# Side-chain recognition between a minibinder and a DUF4384 protein

The target is the DUF4384 domain-containing protein of Empedobacter brevis.

Target sequence: MKKFIINSAIFLGNLAAFGQTADTIHLAEINMKPFEKNKMFIENKGRLSQVRVHSASSIATSVLLKKDVLLRGIEFYFGSTDVQLCDEFVSRLLIFDENFLRIIPDNDIYYTIDASLGQKKIFNVEPYNLKLEKNKRYYIGLRFEPSKHCKQFIFQAVNHKNMKTIIDTYISTSTPQNTYNDVGIRYKLYYK

Starting binder sequence: DDIVALMQIPIEYLTIFELEEGDIKIKIVKKGDLIIVTLRDGSEVTLDLNDAKGGPQKAIAKDDKFTYTMTWSLKSVSVAIKR

Modelled complex:
Amino acid sequence: MKKFIINSAIFLGNLAAFGQTADTIHLAEINMKPFEKNKMFIENKGRLSQVRVHSASSIATSVLLKKDVLLRGIEFYFGSTDVQLCDEFVSRLLIFDENFLRIIPDNDIYYTIDASLGQKKIFNVEPYNLKLEKNKRYYIGLRFEPSKHCKQFIFQAVNHKNMKTIIDTYISTSTPQNTYNDVGIRYKLYYK
Amino acid sequence: DDIVALMQIPIEYLTIFELEEGDIKIKIVKKGDLIIVTLRDGSEVTLDLNDAKGGPQKAIAKDDKFTYTMTWSLKSVSVAIKR
Repeated sequence: MKKFIINSAIFLGNLAAFGQTADTIHLAEINMKPFEKNKMFIENKGRLSQVRVHSASSIATSVLLKKDVLLRGIEFYFGSTDVQLCDEFVSRLLIFDENFLRIIPDNDIYYTIDASLGQKKIFNVEPYNLKLEKNKRYYIGLRFEPSKHCKQFIFQAVNHKNMKTIIDTYISTSTPQNTYNDVGIRYKLYYK
Repeated sequence: DDIVALMQIPIEYLTIFELEEGDIKIKIVKKGDLIIVTLRDGSEVTLDLNDAKGGPQKAIAKDDKFTYTMTWSLKSVSVAIKR
């Protein structure tokens, strides 16, 4: 009963300690207007579903592009707050290359995600100058921080052939675990 | 056969997990070394963590609407629900 209870006050207090050693970008502060006008994006399409992960999990979905892009932003879609039992999530953005090496530093991106303000959230990644190469597989996703009152996190997902999703406590650089084929987190990638 | 719901819970955080949304209903409870999965129709599937000491394990169950693929290891349990 109390195994999943992580003191939210301890977590929030320790965010200040992480801020002393990390460059953290708060995604709730992203100006969405530049992305709303942007017609240069790629999205995964398919029959809609949902993926539900417990707190303290990482989830990432494969991306395979038909052209080289310079990535500007990543957009994810969440479930409603009444299903998630809370209105806020603390998470870290995950971007892996084809060898499961992170191409975004762990210590500089913590986000408070407020699902009550809309199910769509856009992560600005322009500062990282990320080039995604044609015909190489990348993985994009989030790692969630444990919460006393947020027991599950819900993504809108799509069913489509050749998509791959990984859900694990840590997504390993050596061998992916808990891989699910033909389902992916619903995303939109903005590029230039 | 689409996945209509996919869930995963790390073993170290599992006590009780419940979901009821539309016609999807599932309960997952850890009792010692056993994980008890209760399906939509009230039937139970027992997943034994001791069986996973040699690697991940898999069980499949069906009811009149869904197929449930349950995968567990010493690290986590997952259920994929397909229509």

All structures and binding effects described here are predicted by computation rather than measured.

## The binder's eighth and first strands

The S78->F change, in the binder's eighth strand, seems to make no difference to predicted binding. Serine hydrogen-bonds to target Y180, whereas phenylalanine rests against target I167 and N178. Elsewhere, binder Q8 loses its hydrogen bond to the backbone of target I167, and binder K75 its salt bridge to target D168. The added packing may simply offset these polar losses. The starting design remains the baseline, the best design so far, from which the next variant is made.

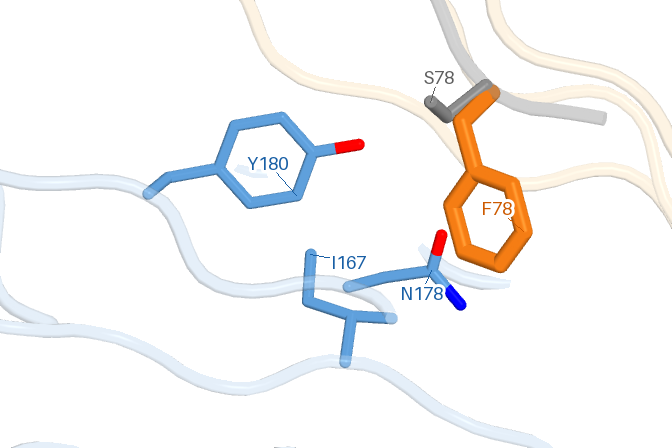
S78->F, with the old side chain in gray, the new one in orange and target I167, N178 and Y180 in blue. Throughout, dashed lines are the polar contacts of just the one model drawn; the text follows the consensus of the predictions, so the two can differ.

The M7->F variant is predicted to be a weaker binder than the baseline. The methionine, in the first strand, only grazes target R52, yet with phenylalanine there the binder cannot be placed reliably on the target. So faint a contact does not explain the loss, and M7 stays.

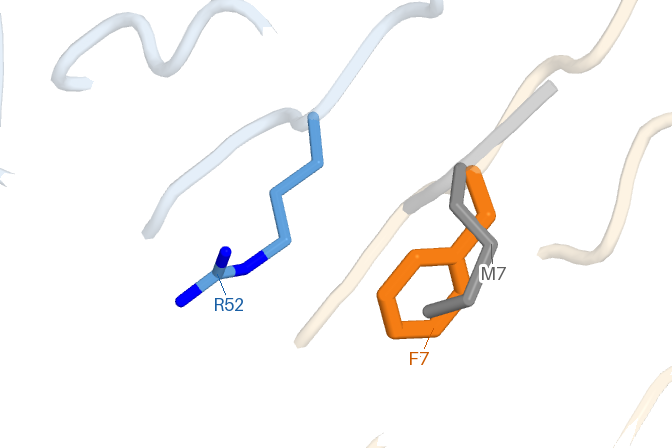
M7->F beside target R52.

Versus the baseline, A5->E is predicted to bind better. Alanine at this first-strand position scarcely reaches target Q50. Glutamate hydrogen-bonds to that residue and lies along target R52, forming a salt bridge with it. Binder V4 and E21 also gain hydrogen bonds, to target S49 and Q50 respectively, although the salt bridge from binder K75 to target D168 is lost. A long acidic side chain probably suits this spot because it can engage both an amide and a positive charge. E5 joins the baseline.

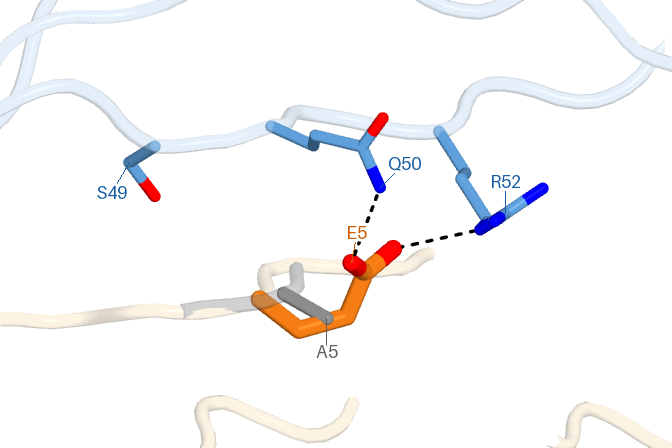
A5->E with target S49, Q50 and R52.

The Q8->F change, further along the same strand, seems to help predicted binding greatly. Glutamine lies against target I167 and hydrogen-bonds to its backbone. Phenylalanine gives up that bond but spreads its contact over target S57, I167 and D168, while its main chain pairs with target R52 and H54. Binder P10 also comes to touch target T169. The likely advantage is that a flat ring covers more surface, with no amide to strip of water on binding. F8 is carried forward.

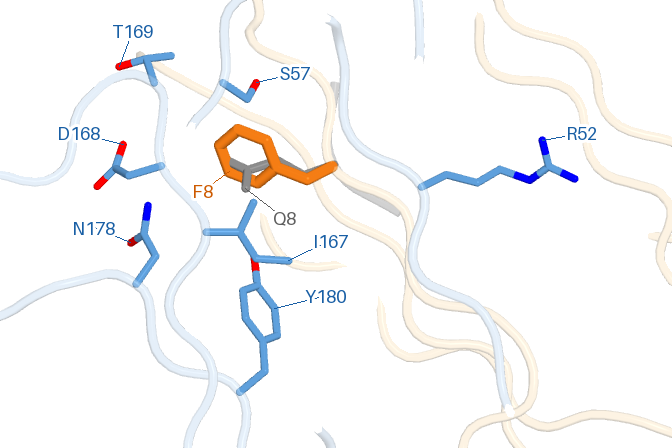
Q8->F among target residues including R52, S57, I167, D168 and T169.

The A80->V variant is a stronger binder than the baseline in the predictions. Alanine, in the eighth strand, has no lasting contact with the target, whereas valine reaches target Y180. The binder shifts, and its V4 loses the backbone hydrogen bond to target S49. Nonpolar contact between the extra methyl groups and the tyrosine plausibly outweighs that loss. The baseline now carries A5->E/Q8->F/A80->V.

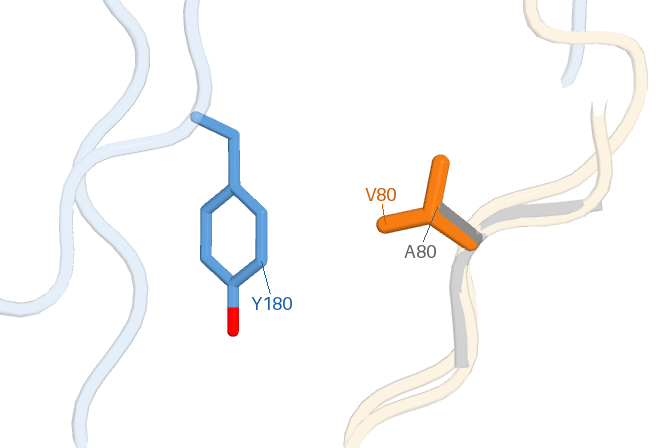
A80->V next to target Y180.

## Along the target strand from R47 to R52

Versus the baseline, L19->Q is expected to bind worse. Both side chains reach from the binder's second strand to target R52, but their neighbours rearrange: binder E5 moves its packing from that arginine to target Q50, and binder F17 comes against the arginine. Leucine may offer the hydrocarbon stem of arginine a better surface than a polar amide does. L19 is retained.

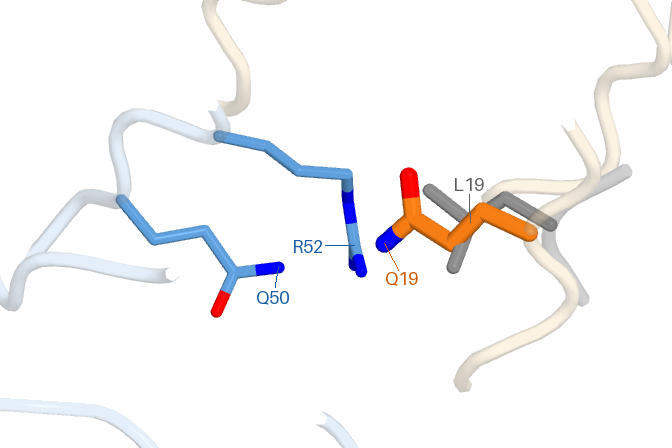
L19->Q with target Q50 and R52.

The I3->S change, in the binder's N-terminal loop, seems to hurt predicted binding badly. Isoleucine sits against target V183 while its backbone hydrogen-bonds to target S49 and N159. Serine keeps only the bond to N159, and the binder moves. The hydrophobic side chain appears to be an anchor that also holds the backbone in register, so I3 stays.

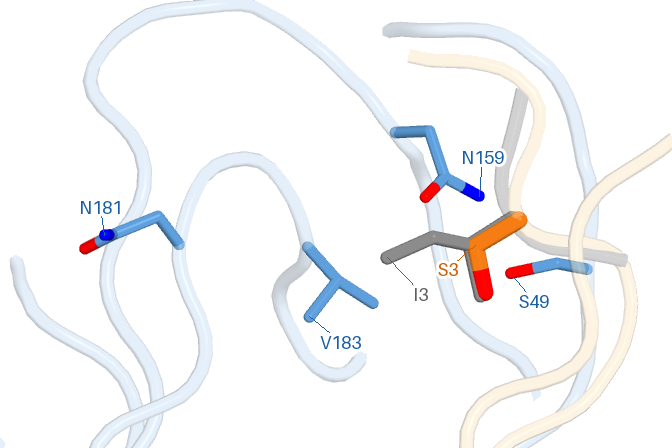
I3->S with target S49, N159, N181 and V183.

The V4->F variant is modelled as a weaker binder than the baseline. Either residue, at the start of the first strand, only brushes target S49 and Q50, so direct contacts do not account for the difference. The binder does settle differently, perhaps because the β-branched valine supports the local strand shape better than a bulky ring. Valine is kept.

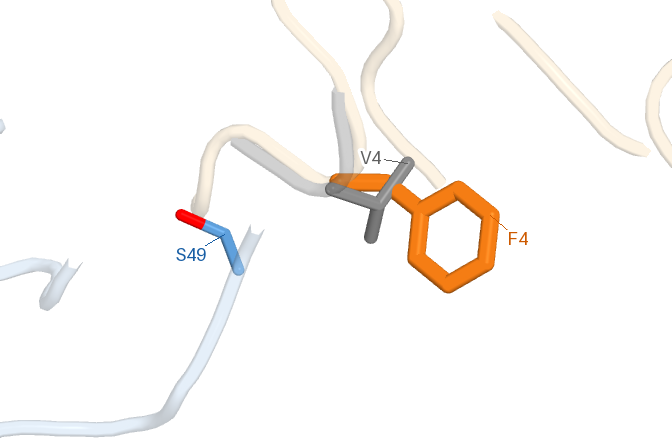
V4->F near target S49.

Versus the baseline, D2->T is computed to bind worse. Aspartate, in the N-terminal loop, forms a salt bridge with target R47 and also contacts target N159. Threonine still touches the arginine and hydrogen-bonds to it, but leaves N159, while binder P10 parts from target T169. A neutral hydroxyl is probably an incomplete substitute for the charge pair, and D2 remains.

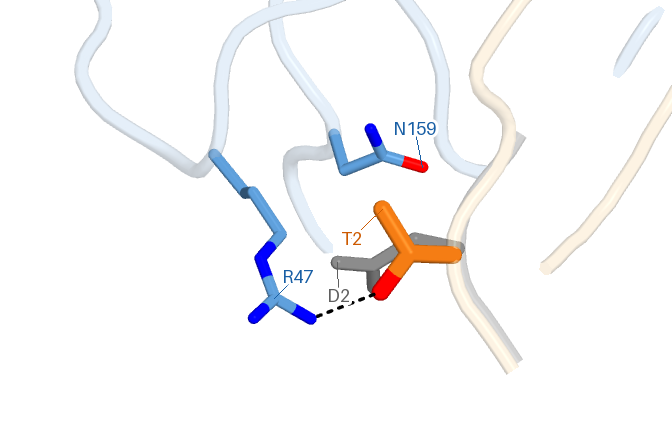
D2->T with target R47 and N159.

The E5->T change seems to hurt predicted binding. Threonine hardly reaches target Q50 and R52, so the glutamate's hydrogen bond and salt bridge both disappear. The binder shifts and picks up other contacts, including a main-chain bond from its V4 to target Q50, but these evidently do not compensate. Like alanine, threonine seems to lack the reach and charge that this position favors. The baseline keeps E5.

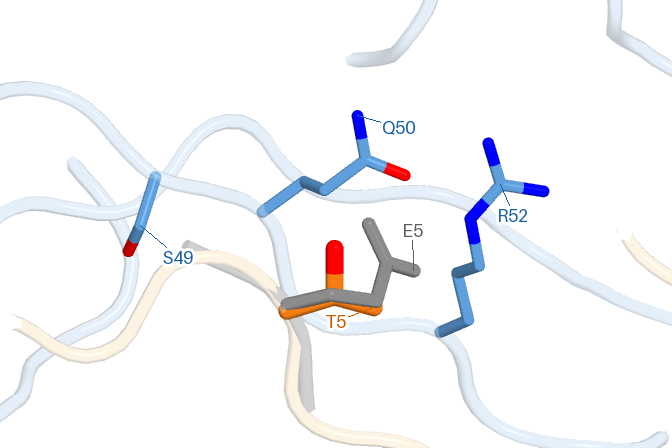
E5->T with target S49, Q50 and R52.

## The binder's loops and first strand

The D33->N variant is about the same as the baseline in predicted binding. Neither residue makes sustained contact with the target from this loop. The binder does shift, bringing its F17 against target R52 and Q152, but without evident benefit. The charge at position 33 appears to matter little, and the mutation is not carried forward.

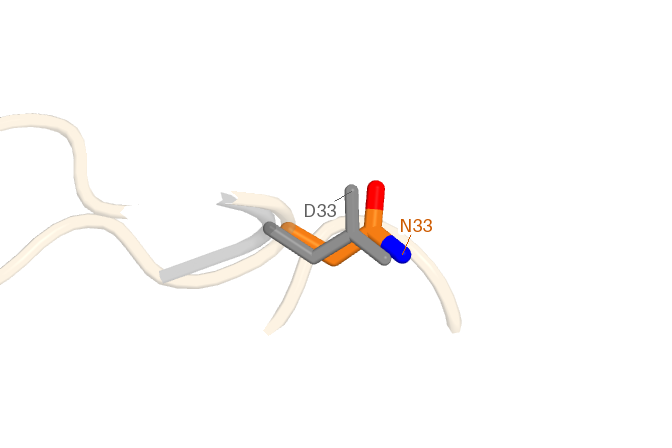
D33->N, with no target residue near enough to be drawn.

Versus the baseline, M7->D is predicted to bind far worse. As with phenylalanine, no dependable bound arrangement emerges, and methionine's light touch on target R52 cannot explain why. A nearby arginine is clearly not enough to make an acid favorable. One possibility is that a flexible, nonpolar side chain supports the first strand in a way that neither a rigid ring nor a short carboxylate can. M7 again stays.

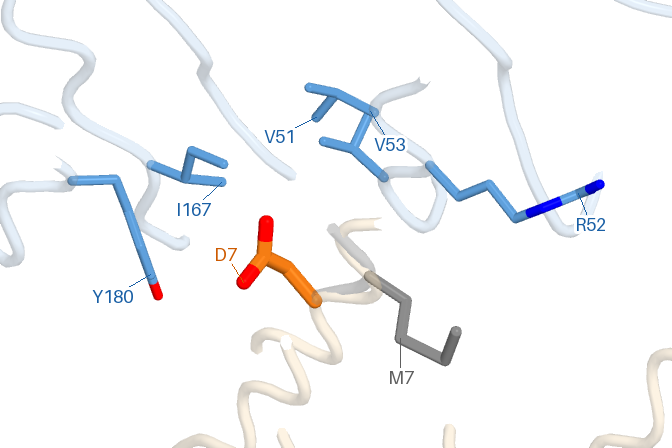
M7->D laid onto the baseline's pose, with target V51, R52, V53, I167 and Y180.

The D2->Y change seems to hurt predicted binding severely. Tyrosine cannot reproduce the salt bridge to target R47, and the binder's position becomes too uncertain for new contacts to be assigned. Both neutral replacements at this position lose ground, which suggests that the charge matters, and the bulk of tyrosine may add a further penalty. Aspartate is retained.

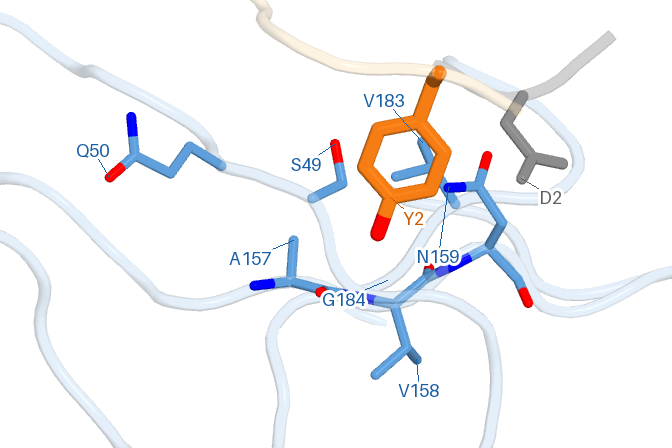
D2->Y laid onto the baseline's pose, with target residues including S49, Q50, N159 and V183.

## Around target H54

The P10->Q variant is expected to be a weaker binder than the baseline. Proline, in the first strand, nestles against target H54 and T169. Glutamine instead hydrogen-bonds to target S57, T169 and the backbone of A56. As the binder shifts, its F8 loses contact with target S57 and its E5 no longer lies along target R52. New hydrogen bonds largely replace bonds to water, and here they may not repay the lost packing. P10 stays.

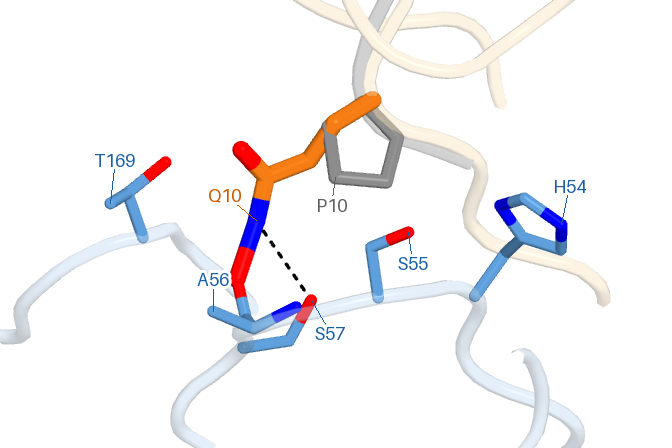
P10->Q with target H54, S55, A56, S57 and T169.

Versus the baseline, I9->L binds worse in the predictions. Both isomers reach from the first strand to target H54, although the binder moves and its M7 comes against target R52. The contacts offer no clear cause. Isoleucine's stronger preference for β-strands may contribute, and it remains in the baseline.

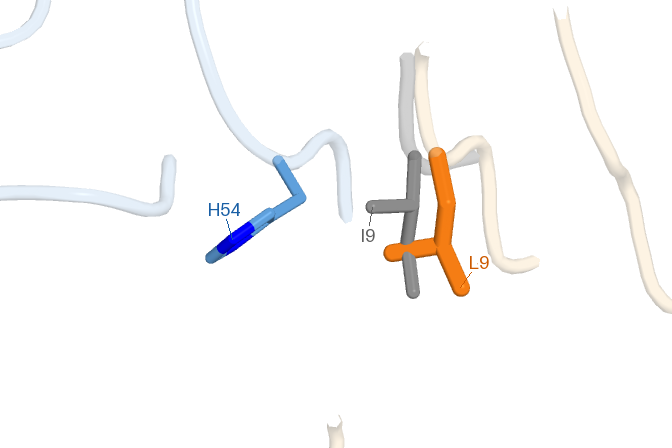
I9->L beside target H54.

The Y13->I change, in the loop after the first strand, seems to weaken predicted binding. Tyrosine spans target H54 and A56, whereas isoleucine reaches only the histidine, and the binder is displaced. The longer aromatic side chain probably covers this patch more fully, so Y13 is kept.

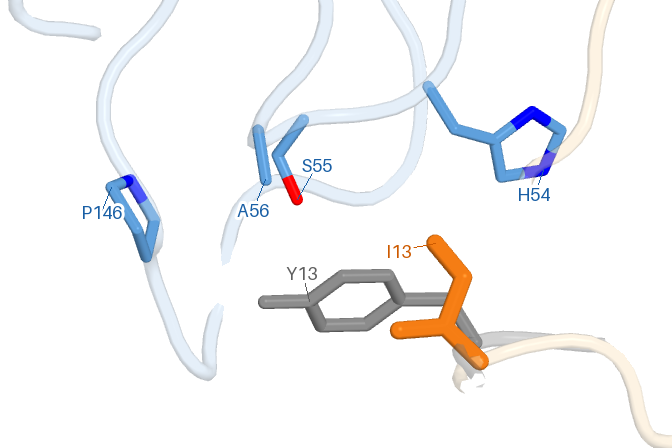
Y13->I with target H54, S55, A56 and P146.

## The start of the paired strands

The V4->N variant is predicted to be a much weaker binder than the baseline. Asparagine skims target S49 and Q50 as valine does, adds a faint contact with target R47, and leaves the binder shifted. These marginal contacts again explain little. Strand preference could fit both substitutions, since valine strongly favors a β-strand, phenylalanine somewhat less and asparagine much less. V4 is retained.

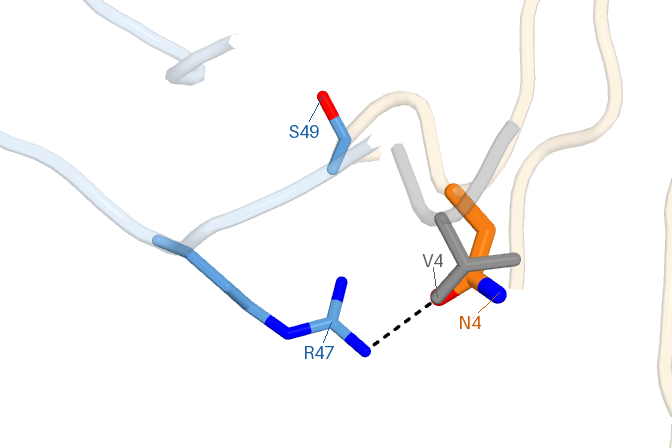
V4->N near target R47 and S49.

Versus the baseline, L6->D is computed to bind far worse. Leucine sits among target V51, I167 and Y180, while its main chain pairs with target Q50 and R52. With aspartate, the complex has no well-defined geometry. Burying a carboxylate among these largely nonpolar side chains would be costly and could disrupt the strand pairing as well. L6 stays.

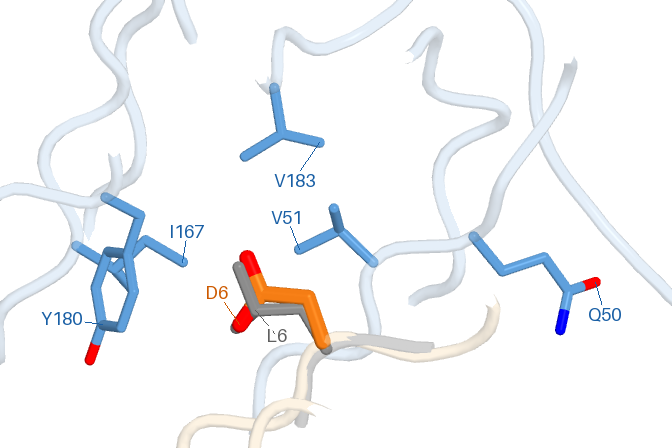
L6->D laid onto the baseline's pose, with target Q50, V51, I167, Y180 and V183.

## The interface as a whole

The best design of the series carries A5->E/Q8->F/A80->V. It is predicted to bind far better than the starting design, and its interface is modelled with confidence.

Final binder sequence: DDIVELMFIPIEYLTIFELEEGDIKIKIVKKGDLIIVTLRDGSEVTLDLNDAKGGPQKAIAKDDKFTYTMTWSLKSVSVVIKR

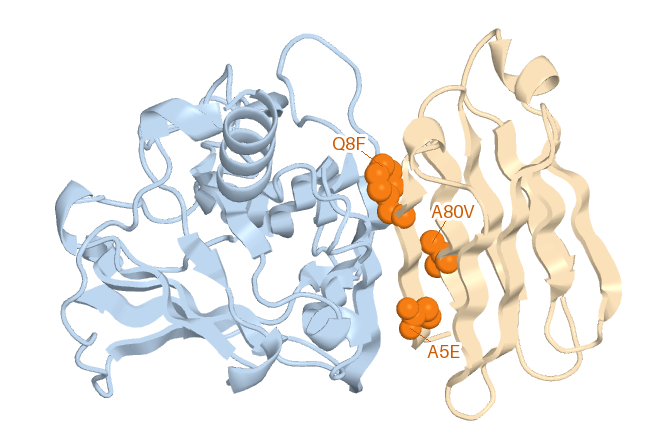
The final complex, with the target in pale blue, the binder in pale orange and the side chains from A5->E/Q8->F/A80->V as orange spheres.

The predictions favor a binder whose first strand pairs, through the backbone of positions 6 and 8, with target Q50, R52 and H54. Around that pairing they favor nonpolar side chains: binder I3 against target V183, L6 among target V51, I167 and Y180, an aromatic ring at position 8 over target I167, and valine at position 80 against target Y180. Acidic residues suit binder positions 2 and 5, opposite target R47 and R52, with binder L19 and E21 also attending the latter arginine. Near target H54, binder I9, P10 and Y13 each fare better than the alternative tried.

The predictions argue against polar replacements for the anchors at binder positions 3 and 6, against neutralizing positions 2 and 5, and against trading the proline's packing for hydrogen bonds. They also favor keeping binder V4 and M7, which make little contact with the target yet tolerate none of the substitutions tried.